# Mutating a helical minibinder against a DUF2288 protein

Target, a DUF2288 domain-containing protein from Burkholderiales: MSKLQLTATDILRSRLNQETARLPFAELFRHFAAGSVVLVADGLDLVEVAVQFSQDNKTQVAQWMESGKIARASDQDAQKWVDQAQELWAVVVSPWVLVQENKASA

Starting binder, 66 residues: SEEEREEIRIMFSGWREITKEFDEYFDEFLEEIEGSDSASDALEFVKAIKEIFLKRQEEFFAENLQ

The site centred on a target helix bearing Phe29, Arg30, Phe32, Ala33 and Ala34. A second target helix, carrying Asp75, Ala78, Gln79 and Val82, flanked it, as did Arg72, Pro95 and Trp96. The binder approached with two helices: helix 1 ran past target Pro95 and Arg30, while helix 2 lay across the two phenylalanines.

All structures, and every gain, loss or tie described here, were computed rather than measured. Each design was built on and compared with the best so far, called the incumbent.

## Design 1

E7W/F12Y/F26Y, all in helix 1, was predicted to stabilize the complex. Phe26 had rested against target Arg30 and Ala33; Tyr26 kept both contacts, reached target Phe29 and hydrogen-bonded to the Arg30 backbone, as its added hydroxyl allows. Position 12 shifted from target Lys58 to Pro95. Trp7 gave up a salt bridge to target Arg72 and found no lasting partner. No single mutation could be credited, and all three entered the incumbent.

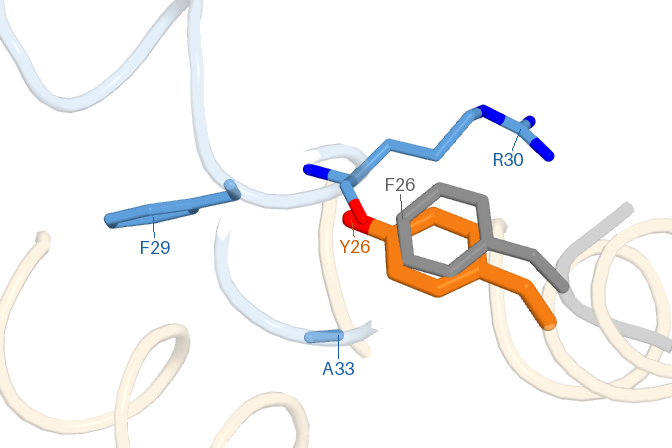
F26Y beside target Phe29, Arg30 and Ala33, with the old side chain gray, the new one orange and target residues blue. Dashes in these pictures mark polar contacts in a single prediction; a bond that most other predictions lack is treated as absent in the text.

## Design 2

With T19N/K50R, predicted affinity was essentially unchanged. Neither threonine nor asparagine at 19 held a steady contact. In helix 2, Arg50 preserved the lysine's salt bridge to target Asp75 and its packing against Phe32 and Ala33, adding hydrogen bonds to the target backbone at Phe32 and Ala73. Either long, positive side chain seemed to fit, but the extra bonds brought no evident advantage. The incumbent stayed.

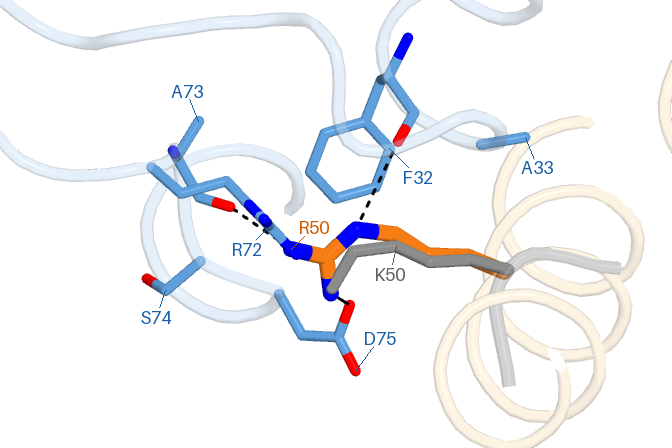
K50R with target Phe32, Ala33, Ala73 and Asp75.

## Design 3

F22A/F53M was expected to enhance affinity. Phe22 had covered target Arg30, Ala33 and Ala34, whereas Ala22 touched only Ala34. Met53 grazed target Ala33, where Phe53 had lacked a steady contact. Elsewhere, binder Trp15 reached target Trp96 and binder Gln57 hydrogen-bonded to target Arg72, although Tyr26 lost its hydrogen bond. Removing two bulky rings may have let the helices settle over the target's small alanines. Both mutations were carried forward.

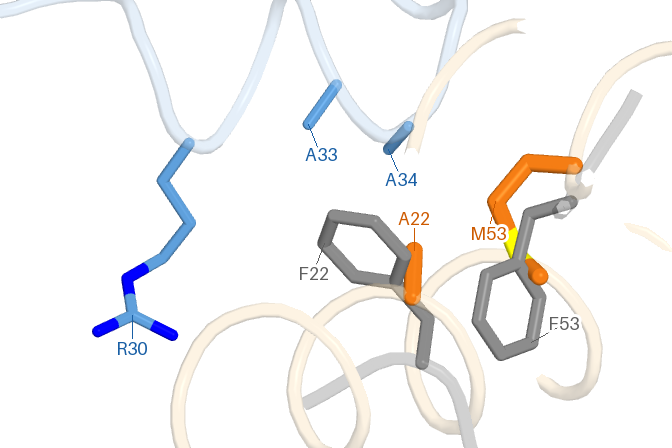
F22A and F53M facing target Arg30, Ala33 and Ala34.

## Design 4

Predicted affinity fell sharply with Y12F/S40M/L43N, and the binder could no longer be placed reliably. Leu43, in helix 2, had nestled among target Phe29, Phe32, Ala78, Gln79 and Val82, a largely nonpolar pocket that would poorly satisfy an asparagine amide. Met40 also removed the serine hydroxyl that had bonded to target Gln79. Tyr12 had been only lightly engaged, making the helix 2 mutations likelier causes.

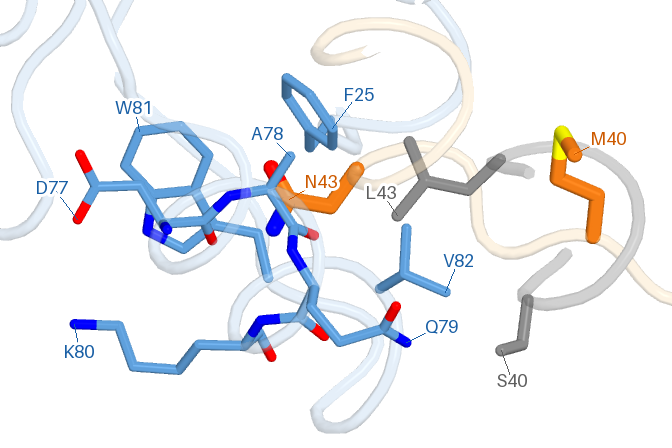
L43N and S40M overlaid on the incumbent's pose, near target Ala78, Gln79 and Val82.

## Design 5

A39G/V46W was predicted to destabilize the complex severely. No dependable binding geometry emerged. Val46 had fitted against target Phe29, Phe32 and Ala33 in the middle of the interface, where an indole probably had too little room. Ala39 had only brushed target Phe29 and Val82, but glycine could have loosened the start of helix 2. Neither mutation was kept.

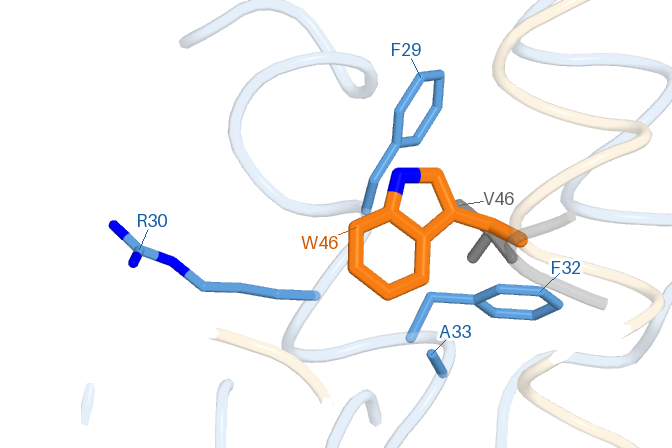
V46W against target Phe29, Phe32 and Ala33.

## Design 6

I8F/A42W/K50F was expected to reduce affinity greatly, and its position on the target was uncertain. Phe50 could not reproduce the lysine's salt bridge to target Asp75. Trp42 placed a large ring where alanine had just reached target Phe29, possibly crowding it. Ile8 had no steady contact to lose. The incumbent was retained.

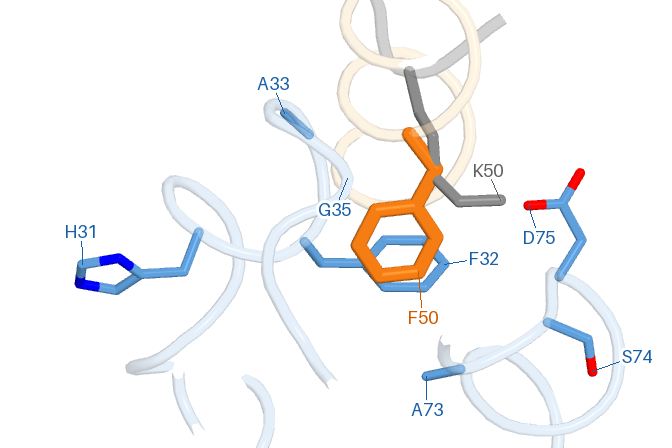
K50F superimposed on the incumbent's pose, with target Phe32, Ala33 and Asp75.

## Design 7

For A22P/Y26F/L54K, predicted affinity dropped steeply. The model gave no trustworthy arrangement. Ala22 had sat against target Ala34, and proline, lacking a backbone amide hydrogen, may have kinked helix 1 there. Lys54 put a positive charge where leucine had skimmed target Arg72. Phe26 seemed a weaker suspect, since it had contacted the target in the starting design. All three were discarded.

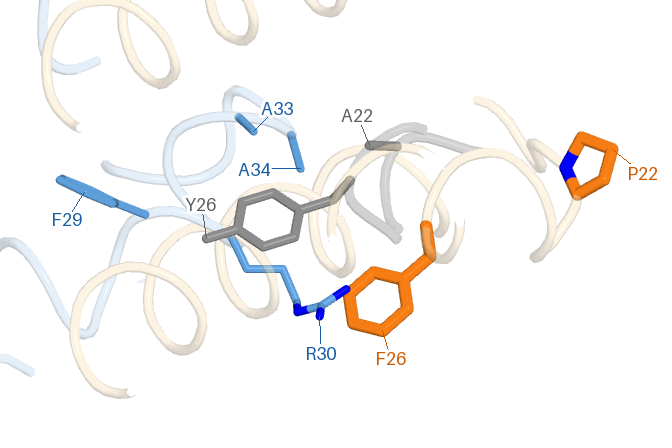
Y26F and A22P laid onto the incumbent's pose, beside target Phe29, Arg30, Ala33 and Ala34.

## Design 8

I8R/L43I/V46L was predicted to cause a large loss of stability in the complex, leaving the binding mode unresolved. Leu43 and Val46 had shared target Phe29 and Phe32. Their replacements were still hydrophobic, but isoleucine branches nearer the backbone and leucine reaches farther than valine. This suggested that shape mattered here, although an effect of Arg8, at a previously unengaged position, could not be excluded.

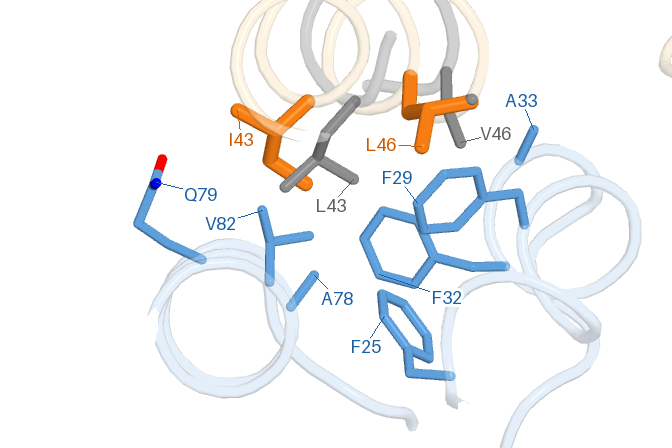
L43I and V46L among target Phe29, Phe32, Ala33, Ala78 and Val82.

## Design 9

A large fall in predicted affinity followed T19S/A22V/L43G. The binder found no convincing placement. Glycine left nothing to fill the pocket between target Phe29, Phe32 and Val82, and it also favors helices less than leucine does. Thr19 and Ala22 had both touched target Ala34, so trimming one and enlarging the other may have added to the loss. The incumbent stood.

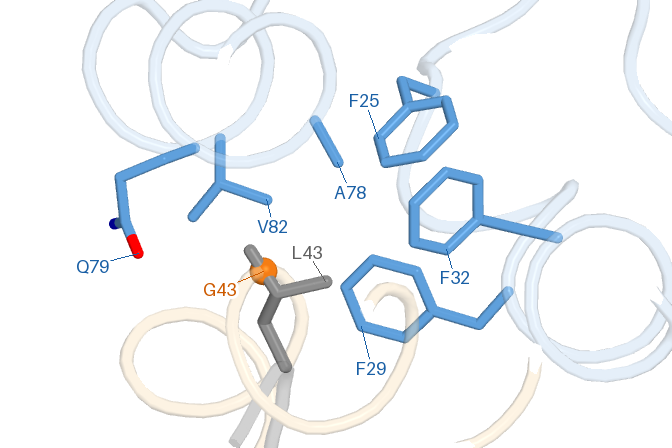
L43G mapped onto the incumbent's pose, surrounded by target Phe29, Phe32, Ala78, Gln79 and Val82.

## Design 10

V46A/K47I/K50R, all in helix 2, was expected to reduce affinity drastically. Its contacts could not be assigned with confidence. Ala46 offered less surface to target Phe29 and Phe32, and Ile47 could not make the lysine's hydrogen bond to target Gln79 or complement nearby Asp75. Arginine at 50 had been tolerated in design 2, which pointed toward the other two mutations.

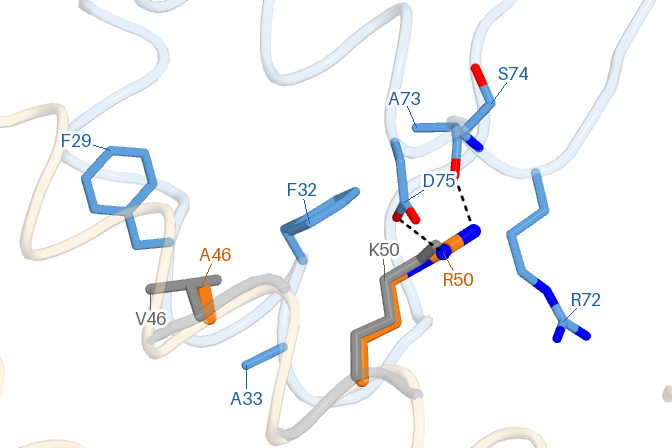
K50R and V46A with target Phe29, Phe32, Ala33 and Asp75.

## Design 11

Y26F/V46A/K47I was predicted to destabilize the complex strongly. Ala46 only grazed the three target residues that valine had packed against. Ile47 touched target Phe32 and Asp75 but made no hydrogen bond to Gln79, and binder Ser40 lost its bond to that glutamine too. Phe26 kept only target Arg30. Recurring here without Arg50, the V46A/K47I pair looked a likely cause of both losses.

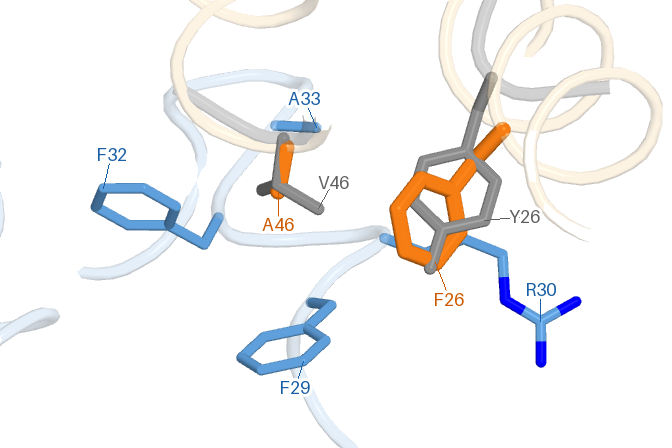
Y26F and V46A opposite target Phe29, Arg30, Phe32 and Ala33.

## Design 12

Predicted affinity rose greatly with W15Q/T19N/A39E. Gln15 kept the tryptophan's contacts with target Pro95 and Trp96, and exchanged a hydrogen bond to target Ser36 for one to the Ala34 backbone. Asn19 bonded to the backbone of target Pro95, while Glu39 reached target Ala26. Two more hydrogen bonds appeared, from binder Arg16 to target Ser94 and from binder Lys50 to the target Ala73 backbone.

Amide side chains suit exposed backbone because they can both donate and accept hydrogen bonds. Asn19 had found no partner in design 2, so it may have needed the smaller neighbors now at 15 and 22. The three mutations joined the incumbent together.

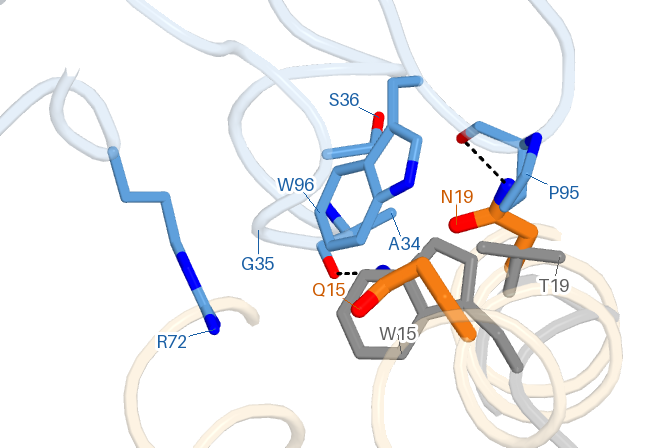
W15Q and T19N near target Ala34, Ser36, Pro95 and Trp96.

## Design 13

I33N/V46A/K50R was expected to reduce affinity. Ala46 retained target Ala33 but lost both phenylalanines, and binder Leu43 slipped off target Phe32. Arg50 held the Asp75 salt bridge and added target contacts, without making up the difference. Binder position 33 had no steady target contact in either form. Thinner hydrophobic packing was the likeliest explanation, and the incumbent remained.

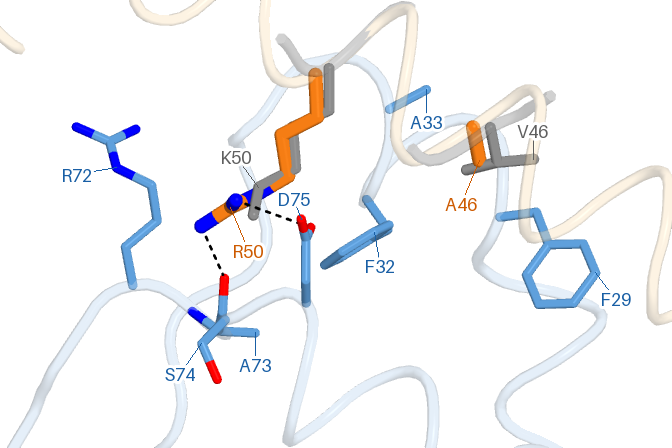
K50R and V46A shown with target Phe29, Phe32, Ala33, Ser74 and Asp75.

## Design 14

E4L/I49V/M53E was predicted to destabilize the complex heavily, and no reliable docking resulted. Ile49 and Met53 had covered target Ala33 and Ala34. Valine shortened the first side chain, while glutamate put a charge against a methyl group that could not compensate it. Leu4 removed a negative charge close to target Glu66, but any benefit was hidden. None was adopted.

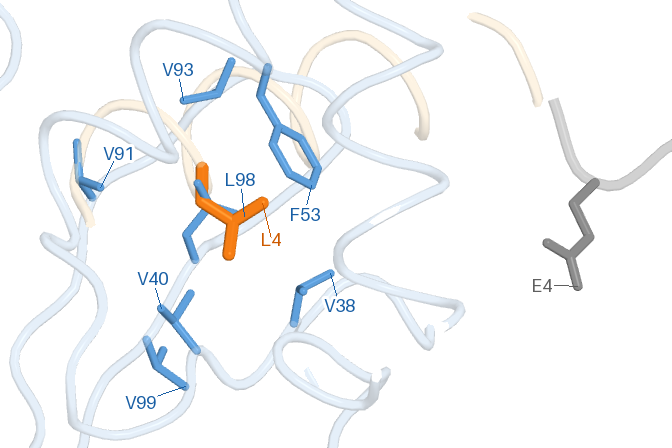
E4L overlaid on the incumbent's pose, with target Val38, Phe53, Val91 and Leu98.

## Design 15

With Q15Y/K47E, predicted affinity plunged and the binder's placement became unclear. Glu47 reversed a charge beside target Asp75, probably creating repulsion where lysine had also bonded to target Gln79. Tyr15 removed the amide that had engaged the target Ala34 backbone. Because earlier incumbents had accommodated tryptophan at 15, charge reversal seemed the stronger suspect. Both were dropped.

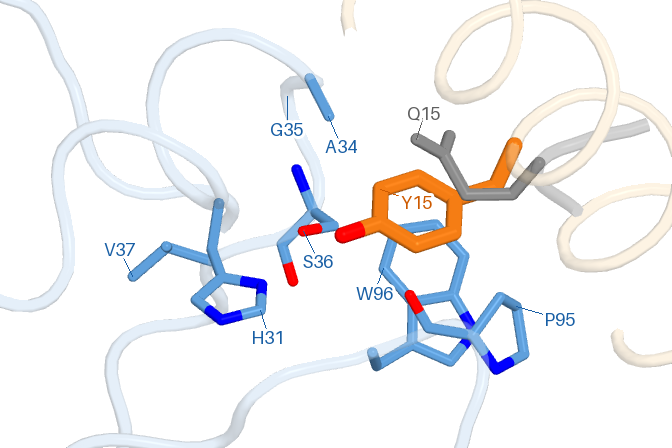
Q15Y placed on the incumbent's pose, near target Ala34, Ser36, Pro95 and Trp96.

## Design 16

Q15I/K50H/M53F was expected to reduce affinity. Ile15 still touched target Pro95 and Trp96 but could not hydrogen-bond to the Ala34 backbone. His50, shorter than lysine and mostly neutral, traded the salt bridge with target Asp75 for a hydrogen bond and lost the bond to Ala73. Phe53 met target Ala34 as methionine had. New hydrogen bonds from binder Asn19 and Asp23 apparently did not offset these losses.

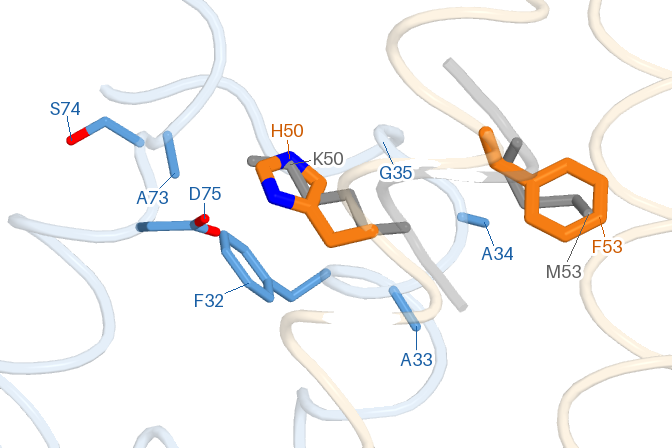
K50H and M53F beside target Phe32, Ala33, Ala34 and Asp75.

## Final design and what the target wants

Design 12 was the best overall, with a confidently modelled interface and much higher predicted affinity than the start. It carried E7W/F12Y/W15Q/T19N/F22A/F26Y/A39E/F53M.

Final sequence: SEEEREWIRIMYSGQREINKEADEYYDEFLEEIEGSDSESDALEFVKAIKEIMLKRQEEFFAENLQ

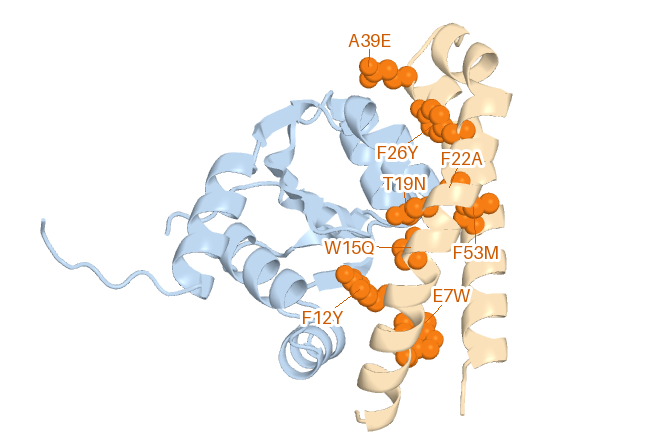
The final complex, with the target pale blue, the binder pale orange and mutated side chains as orange spheres.

Since mutations always came in groups, preferences at single positions were inferred. In binder helix 2, the predictions favored aliphatic side chains of closely matched size: Leu43 and Val46 against target Phe29 and Phe32, and Ile49 and Met53 over target Ala33 and Ala34. Beside these, they favored lysine at 47 and lysine or arginine at 50 near target Asp75, with Ser40 and Lys47 bonding to target Gln79.

In binder helix 1, they favored amides at 15 and 19 to engage the target backbone, a small residue at 22, and tyrosine at 26. Binder Asp23 and Asp27 paired with target Arg30.

Changes to avoid, by the same predictions, were resizing or reshaping binder positions 43 and 46, making 43 polar, adding bulk at 42, removing the positive charge at 47 or 50, burying a charge at 53, and placing proline within helix 1.